Client: My target is a hydrogenase expression/formation protein from the Terrabacteria group: MKKIVLLGIGNLLYSDEGLGVQVVQALQREYFFPDNVEVVDGGTQGLLLLEYLEEADYFLCVDAVNGGEEPGTLIRMEREELPHYVGIKMSQHQLGFQEVLALARLRGTLPEKIVLLGLQPASFDFGMELSAPIYQALPTLKEALLEQLREWDAMPLKIE

The starting minibinder is: SNDEEEEEERRFLISNYLNVLANIDYDDEKNLELIKEILEEIAKLIGKVKDKEFRERVERKIEELAEKVSNPEAKRRFEEFKKALEEQRRQ

Predicted complex (target, then binder):
Amino acid sequence: MKKIVLLGIGNLLYSDEGLGVQVVQALQREYFFPDNVEVVDGGTQGLLLLEYLEEADYFLCVDAVNGGEEPGTLIRMEREELPHYVGIKMSQHQLGFQEVLALARLRGTLPEKIVLLGLQPASFDFGMELSAPIYQALPTLKEALLEQLREWDAMPLKIE
Amino acid sequence: SNDEEEEEERRFLISNYLNVLANIDYDDEKNLELIKEILEEIAKLIGKVKDKEFRERVERKIEELAEKVSNPEAKRRFEEFKKALEEQRRQ
């Protein structure tokens, strides 16, 4: 059985930068996940994220992604596209997912499958509220995450 | 081209590894092996980098980082890196 990690990244204090964590927290409240799926609030843990990446056979990451698209646009990247990944950082001294991916590549520990699903952000203002485009796009992002888990034979059961 | 893509990838990887070194806890003994692995990989990649200005910036950044390190074992890792680069330049 494949070990699957679903991990949200972001800073809840900066509007859309927190969307990855918010979506993962919402899914944890809304679904029962299979035993082989570990759901992780990755926050801004930096180098600690490496352990989650190295444990996984399949890794599903959720983040705000600068893809040059309209705000709220769904962006999907697979392992081959990740060198072009642009995450959102508030500080140049903050370790992000890009650095963790480079370390896993160096160590030869990249998961068999890696998918990043995210939304193009509209706002990075200080505050815990998501922008209107992001809030309106959350159902689309959630459905994409569930479909990815379904493709991996790991569809969660909705809590009624 | 393919050569330009490979050169961009080398610079990208080196830049990410430098960001790790700038933010890693040198007093945490668990990081010492990671620091060694990172420096060895930078040495391999920088030997293939054709962009001379980028190579000089990397070397300056490594020197800046080394000056701030107080952990003796981590300092030794930086000294080993510097020796490796000098040997590359002689060949």

Consultant: All structures and binding outcomes here are computed predictions, with no assay behind them.

Client: I'm worried that mutating the binder's Asn16 to Tyr, Ile38 to Leu and Glu41 to Val might wreck binding. The originals rest on the target's Glu99, Leu103 and Leu106, respectively. Should I be?

Consultant: Yes, binding is predicted to worsen sharply. No reliable pose emerges, so I can't single out a culprit. The starting design remains the baseline.

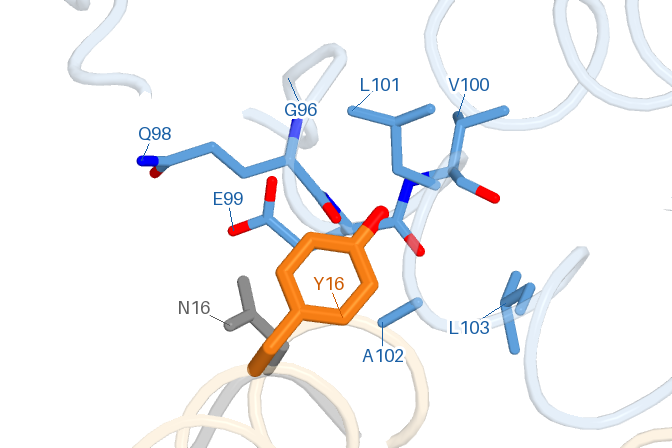
Asn16 to Tyr overlaid on the baseline pose near target Glu99, with old side chains gray, new ones orange and target residues blue. The close-ups each come from a single predicted structure, whose polar contacts are dashed; the text goes by what most predictions agree on, which may be fewer bonds.

Client: What are Asn16 to His, Asn19 to Lys and Ile38 to Lys likely to do? Both asparagines touch target Glu99, Asn19 with a hydrogen bond, while Ile38 meets target Leu103.

Consultant: Likely diminish binding severely. The model finds no convincing complex. Placing a charge against the greasy Leu103 could be costly, as could disturbing that hydrogen bond.

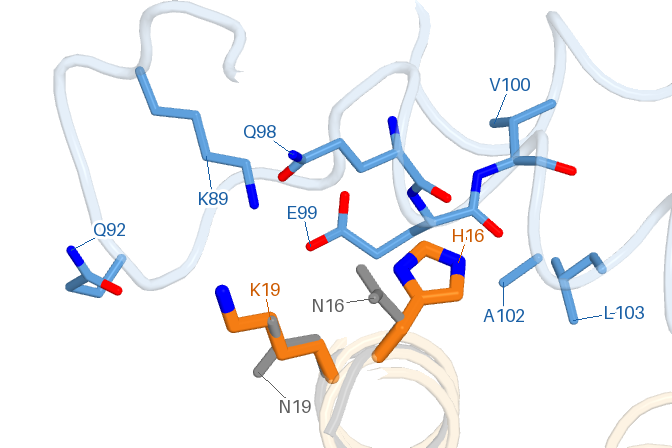
Asn19 to Lys and Asn16 to His overlaid on the baseline pose near target Gln98 and Glu99.

Client: If we introduced Asn31 to Leu, Leu34 to Val and Glu37 to Leu in helix 2, should we expect improvement? Asn31 grazes target Leu47, Leu34 sits against target Leu47 and Leu103, and Glu37 forms a salt bridge with target Arg107.

Consultant: No, expect a steep decline. The binder's placement becomes uncertain. Valine may be too short to span both leucines, though its effect isn't isolated.

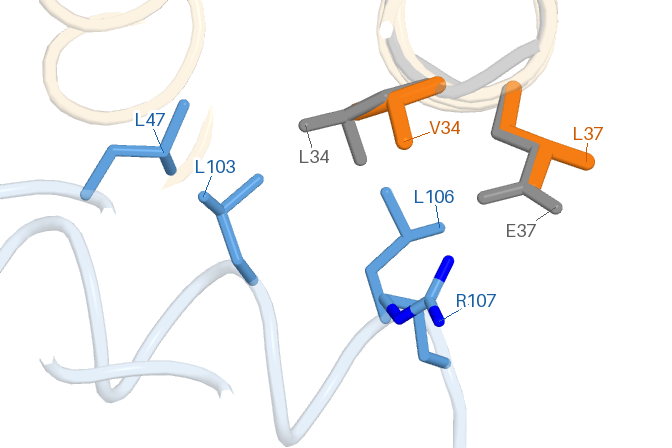
Leu34 to Val and Glu37 to Leu overlaid on the baseline pose near target Leu47, Leu103 and Arg107.

Client: Say whether Phe12 to Trp, Asn23 to Leu and Glu37 to His raise binding. Phe12 lies on target Pro83, Asn23 touches target His93 and Leu95, and Glu37 pairs with Arg107.

Consultant: They don't; predicted binding is flat, so the baseline stays. Trp12 hydrogen-bonds to the target's Pro83 backbone and Gln98, and Leu23 adds target Gln94. However, His37 drops the salt bridge, and binder Ile24 leaves target Leu47. Gains and losses may cancel.

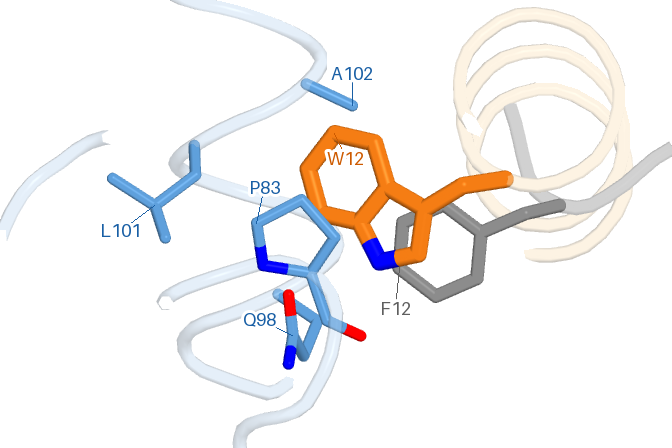
Phe12 to Trp beside target Pro83, Gln98 and Ala102.

Client: Tell me plainly whether Phe12 to Leu with Asn16 to Leu helps or harms. These helix 1 residues touch target Pro83 and Glu99, respectively.

Consultant: It helps, by prediction, and this variant becomes the baseline. Leu12 only brushes Pro83, but Leu16 spreads across target Gln98, Glu99 and Ala102. I infer that leucine suits the alanine's methyl group and the carbon stems of those polar side chains.

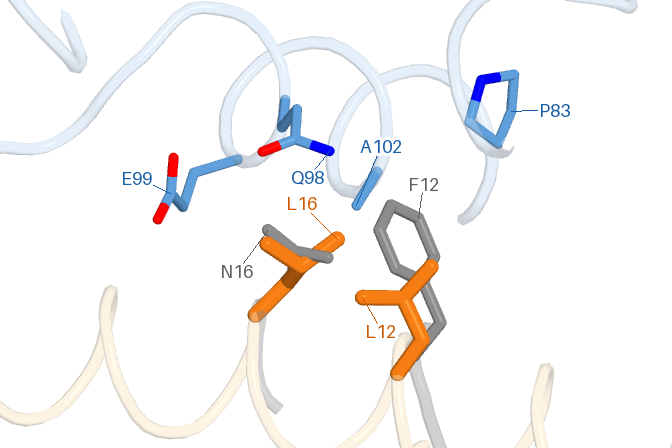
Asn16 to Leu and Phe12 to Leu near target Pro83, Gln98, Glu99 and Ala102.

Client: If you tried Tyr17 to Phe, Ala22 to Arg and Lys83 to Glu, what would you anticipate? Tyr17 covers target Ala102, Leu103 and Leu106 and hydrogen-bonds to the Ala102 backbone. The others make no lasting target contact.

Consultant: A predicted improvement, and all three carry forward. Phe17 keeps the packing without the hydrogen bond, suggesting the ring is what this nonpolar patch needs. Arg22 skims target Gln92 and His93, while Glu83, in helix 4, stays clear. The credit can't be divided.

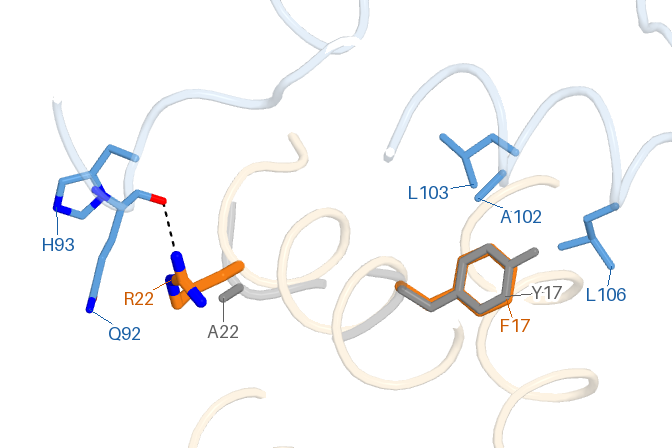
Tyr17 to Phe and Ala22 to Arg near target Gln92, His93, Ala102, Leu103 and Leu106.

Client: I'm worried Leu16 to Lys and Lys30 to Asp might wreck binding. Leu16 covers target Gln98, Glu99 and Ala102, and Lys30 has no stable partner on the target. Should I be?

Consultant: Yes, binding is predicted to worsen greatly. Lys16 gains a salt bridge to Glu99 but gives up Gln98 and Ala102, and the binder shifts. Asp30 remains out of contact. The charge pair seems a poor substitute for nonpolar packing.

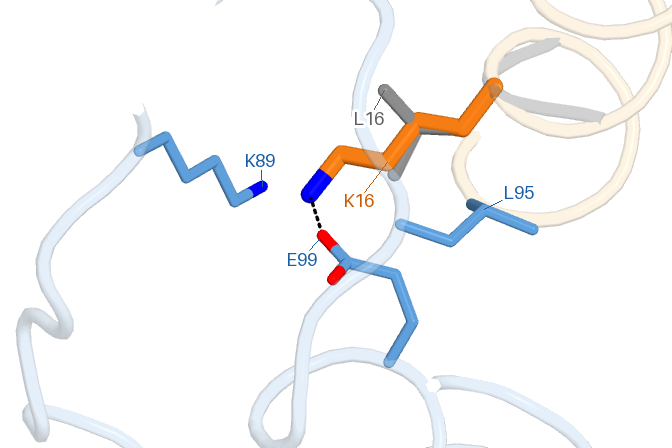
Leu16 to Lys near target Lys89, Leu95 and Glu99, with the old binder overlaid on the new pose.

Client: What are Phe17 to Ile and Arg22 to Met likely to do? Phe17 spans target Ala102, Leu103 and Leu106, and Arg22 lightly touches target Gln92 and His93.

Consultant: Likely diminish binding a great deal. Ile17 keeps only Ala102, Met22 loses touch, and binder Glu9 loses its salt bridge to target Arg105. Isoleucine is hydrophobic but probably lacks the ring's reach.

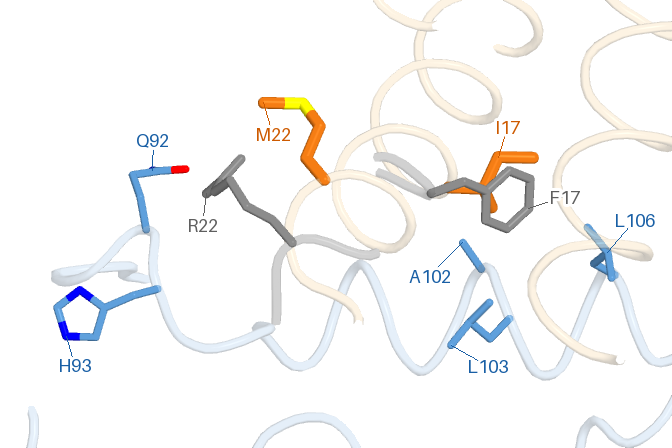
Phe17 to Ile and Arg22 to Met near target Gln92, His93, Ala102, Leu103 and Leu106.

Client: If we introduced Glu9 to Lys, Asn23 to Asp and Glu37 to Leu, should we expect improvement? The glutamates pair with target Arg105 and Arg107, and Asn23 meets target His93 and Leu95.

Consultant: No, expect a decline. Both salt bridges vanish, and Asp23 retains only Leu95. Binder Leu34 picks up Arg107, but removing two acids opposite arginines plausibly costs more.

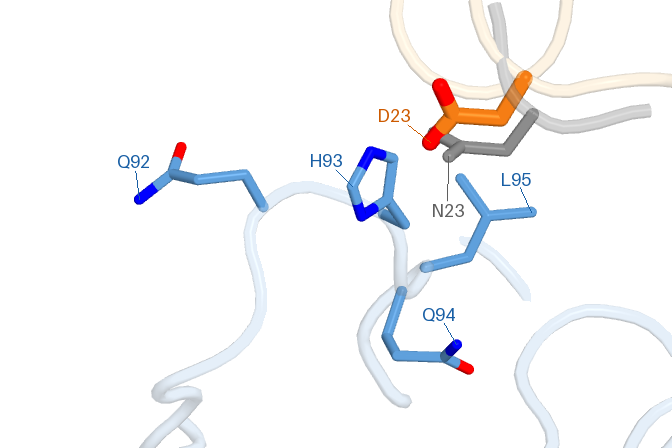
Asn23 to Asp near target His93 and Leu95.

Client: Say whether Leu34 to Ile and Glu41 to Leu raise binding. Leu34 bridges target Leu47 and Leu103, and Glu41 leans on target Leu106.

Consultant: They don't; they lower predicted binding substantially. Leu41 still meets Leu106, but Ile34 loses Leu47 and only grazes target Leu103 and Arg107. Binder Glu9 also loses its salt bridge. Branching next to the backbone, as in valine, may fit position 34 poorly.

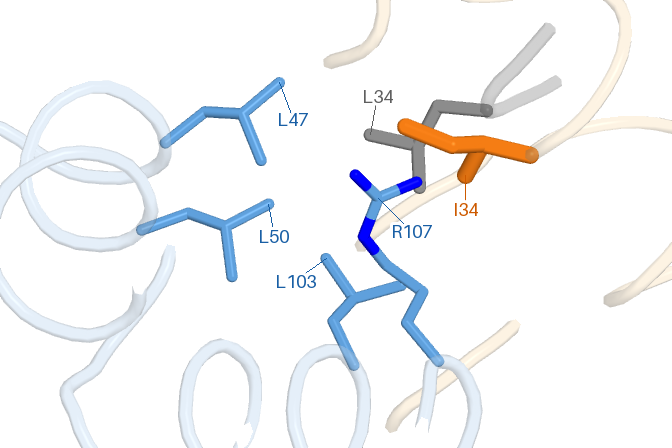
Leu34 to Ile near target Leu47, Leu103 and Arg107.

Client: Tell me plainly whether Leu16 to Asn with Leu32 to Gln helps or harms. Leu16 lies over target Gln98, Glu99 and Ala102, while Leu32 has no regular target contact.

Consultant: It harms predicted binding. Asn16 keeps Gln98 and Glu99 but misses Ala102, and binder Glu9's salt bridge goes too. Gln32 stays off the interface. This supports leucine's part in the earlier gain, although Gln32 could affect the binder's fold.

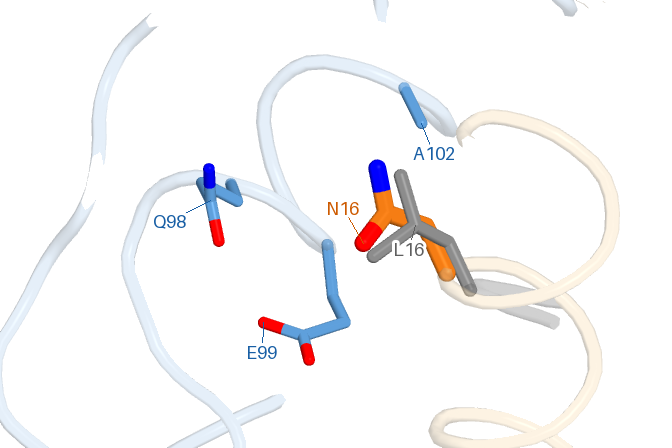
Leu16 to Asn beside target Gln98, Glu99 and Ala102.

Client: If you tried Phe17 to Leu, Val20 to Phe and Leu34 to Ala, what would you anticipate? All three touch target Leu103. Phe17 also covers target Ala102 and Leu106, Val20 meets Glu99, and Leu34 meets Leu47.

Consultant: A large predicted decline, with no trustworthy pose. Shrinking two side chains and enlarging a third probably spoils the fit around Leu103, even though all remain nonpolar.

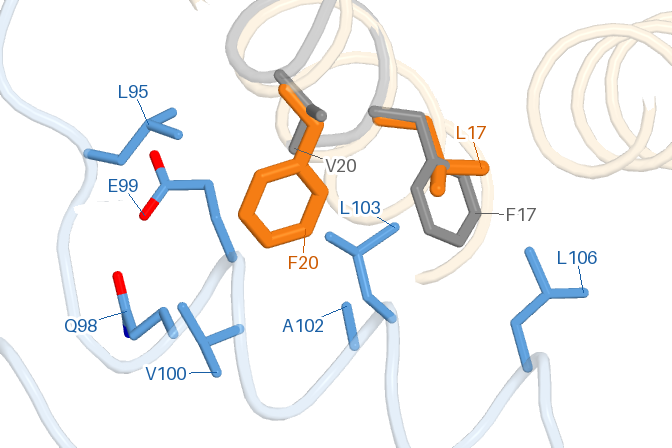
Val20 to Phe and Phe17 to Leu overlaid on the baseline pose near target Glu99, Leu103 and Leu106.

Client: I'm worried Glu9 to Asp, Arg22 to Lys and Ile24 to Tyr might wreck binding. Glu9 pairs with target Arg105, Arg22 skims target Gln92 and His93, and Ile24, in a loop, rests on target Leu47. Should I be?

Consultant: Yes, binding is predicted to worsen. Tyr24 still meets Leu47 and Lys22 grazes only Gln92. Asp9 loses the salt bridge, presumably because it is one carbon shorter.

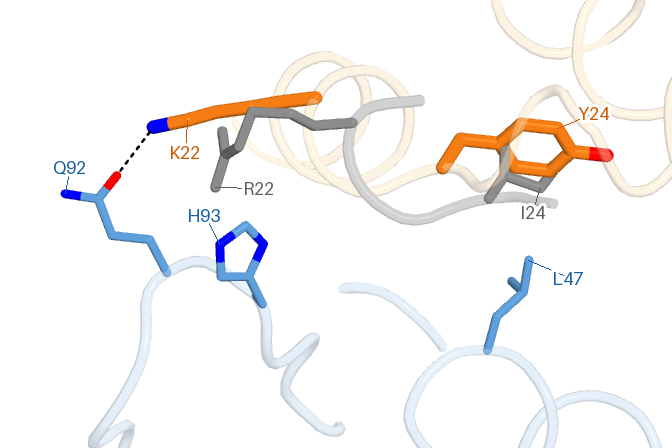
Ile24 to Tyr and Arg22 to Lys near target Leu47, Gln92 and His93.

Client: What are Glu5 to Ala, Leu13 to Tyr and Ile38 to Val likely to do? Glu5 has no persistent target contact, Leu13 now just brushes target Ala102, and Ile38 sits on target Leu103.

Consultant: Likely enhance binding, making this the baseline. Tyr13 lies against target Ala102 and Arg105 and hydrogen-bonds to the arginine. Ala5 stays clear, and Val38 only skims target Leu103 and Leu106. Tyrosine, offering both a broad face and a hydroxyl, is the likeliest contributor, though it isn't tested alone.

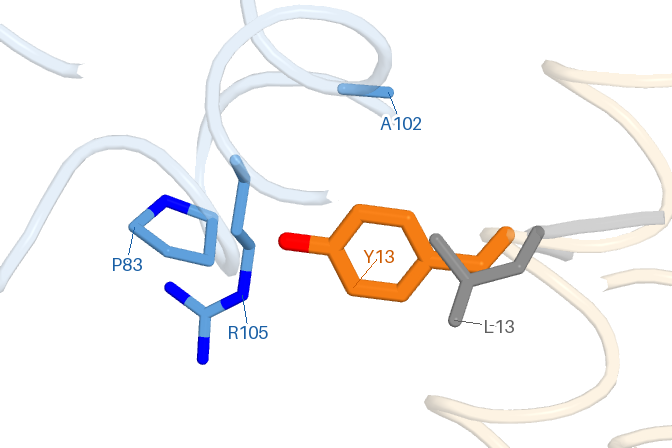
Leu13 to Tyr beside target Pro83, Ala102 and Arg105.

Client: If we introduced Leu12 to Met and Phe17 to Ser, should we expect improvement? Leu12 grazes target Pro83 and Gly87, and Phe17 covers target Ala102, Leu103 and Leu106.

Consultant: No, expect a major decline. No dependable complex is predicted. A small, polar serine would probably leave that hydrophobic patch uncovered.

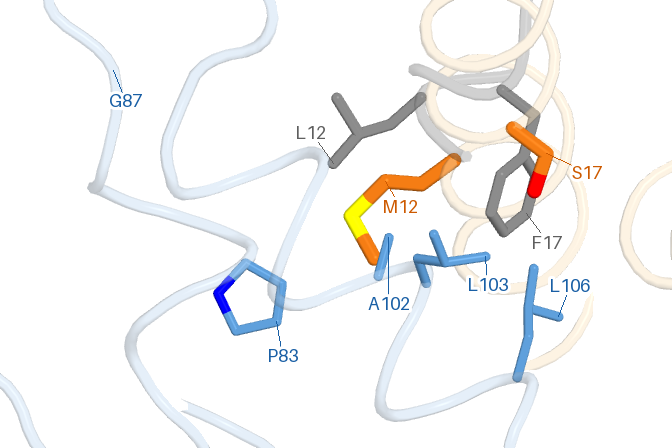
Phe17 to Ser and Leu12 to Met overlaid on the baseline pose near target Pro83, Ala102, Leu103 and Leu106.

Client: Which design comes out best?

Consultant: The variant adding Ala5, Tyr13 and Val38 to the earlier Leu12, Leu16, Phe17, Arg22 and Glu83. It is predicted to bind far better than the start, with a confidently modelled interface. Its sequence is: SNDEAEEEERRLYISLFLNVLRNIDYDDEKNLELIKEVLEEIAKLIGKVKDKEFRERVERKIEELAEKVSNPEAKRRFEEFKEALEEQRRQ

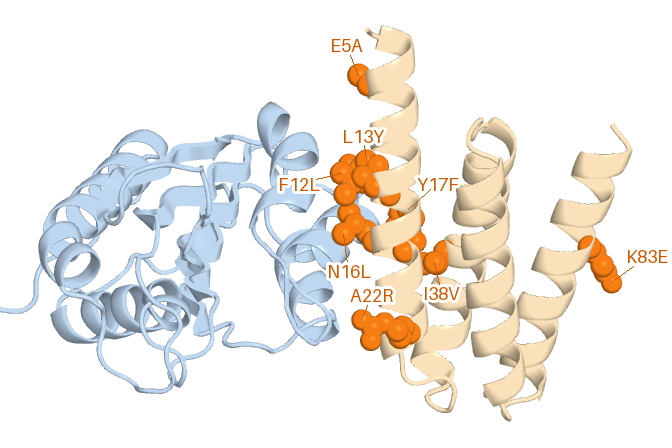
The final complex, with the target pale blue, the binder pale orange and side chains that differ from the start as orange spheres.

Client: So what does this target want from a binder?

Consultant: The predictions favor close nonpolar packing along the target helix bearing Ala102, Leu103 and Leu106. On the binder, that means an aromatic ring at 17, leucine at 16, valine at 20, and Ile24 and Leu34 against target Leu47.

Around that core, they favor Tyr13 on target Arg105, Asn19 hydrogen-bonded to target Glu99, Asn23 on target Leu95 and Glu41 on target Leu106. Salt bridges seem secondary: Glu37 keeps its pairing with target Arg107, but the best design does without Glu9's.

They argue against polar or charged residues at 16, nonaromatic ones at 17, and smaller or beta-branched ones at 34. Since every variant combines mutations, these preferences remain inferences.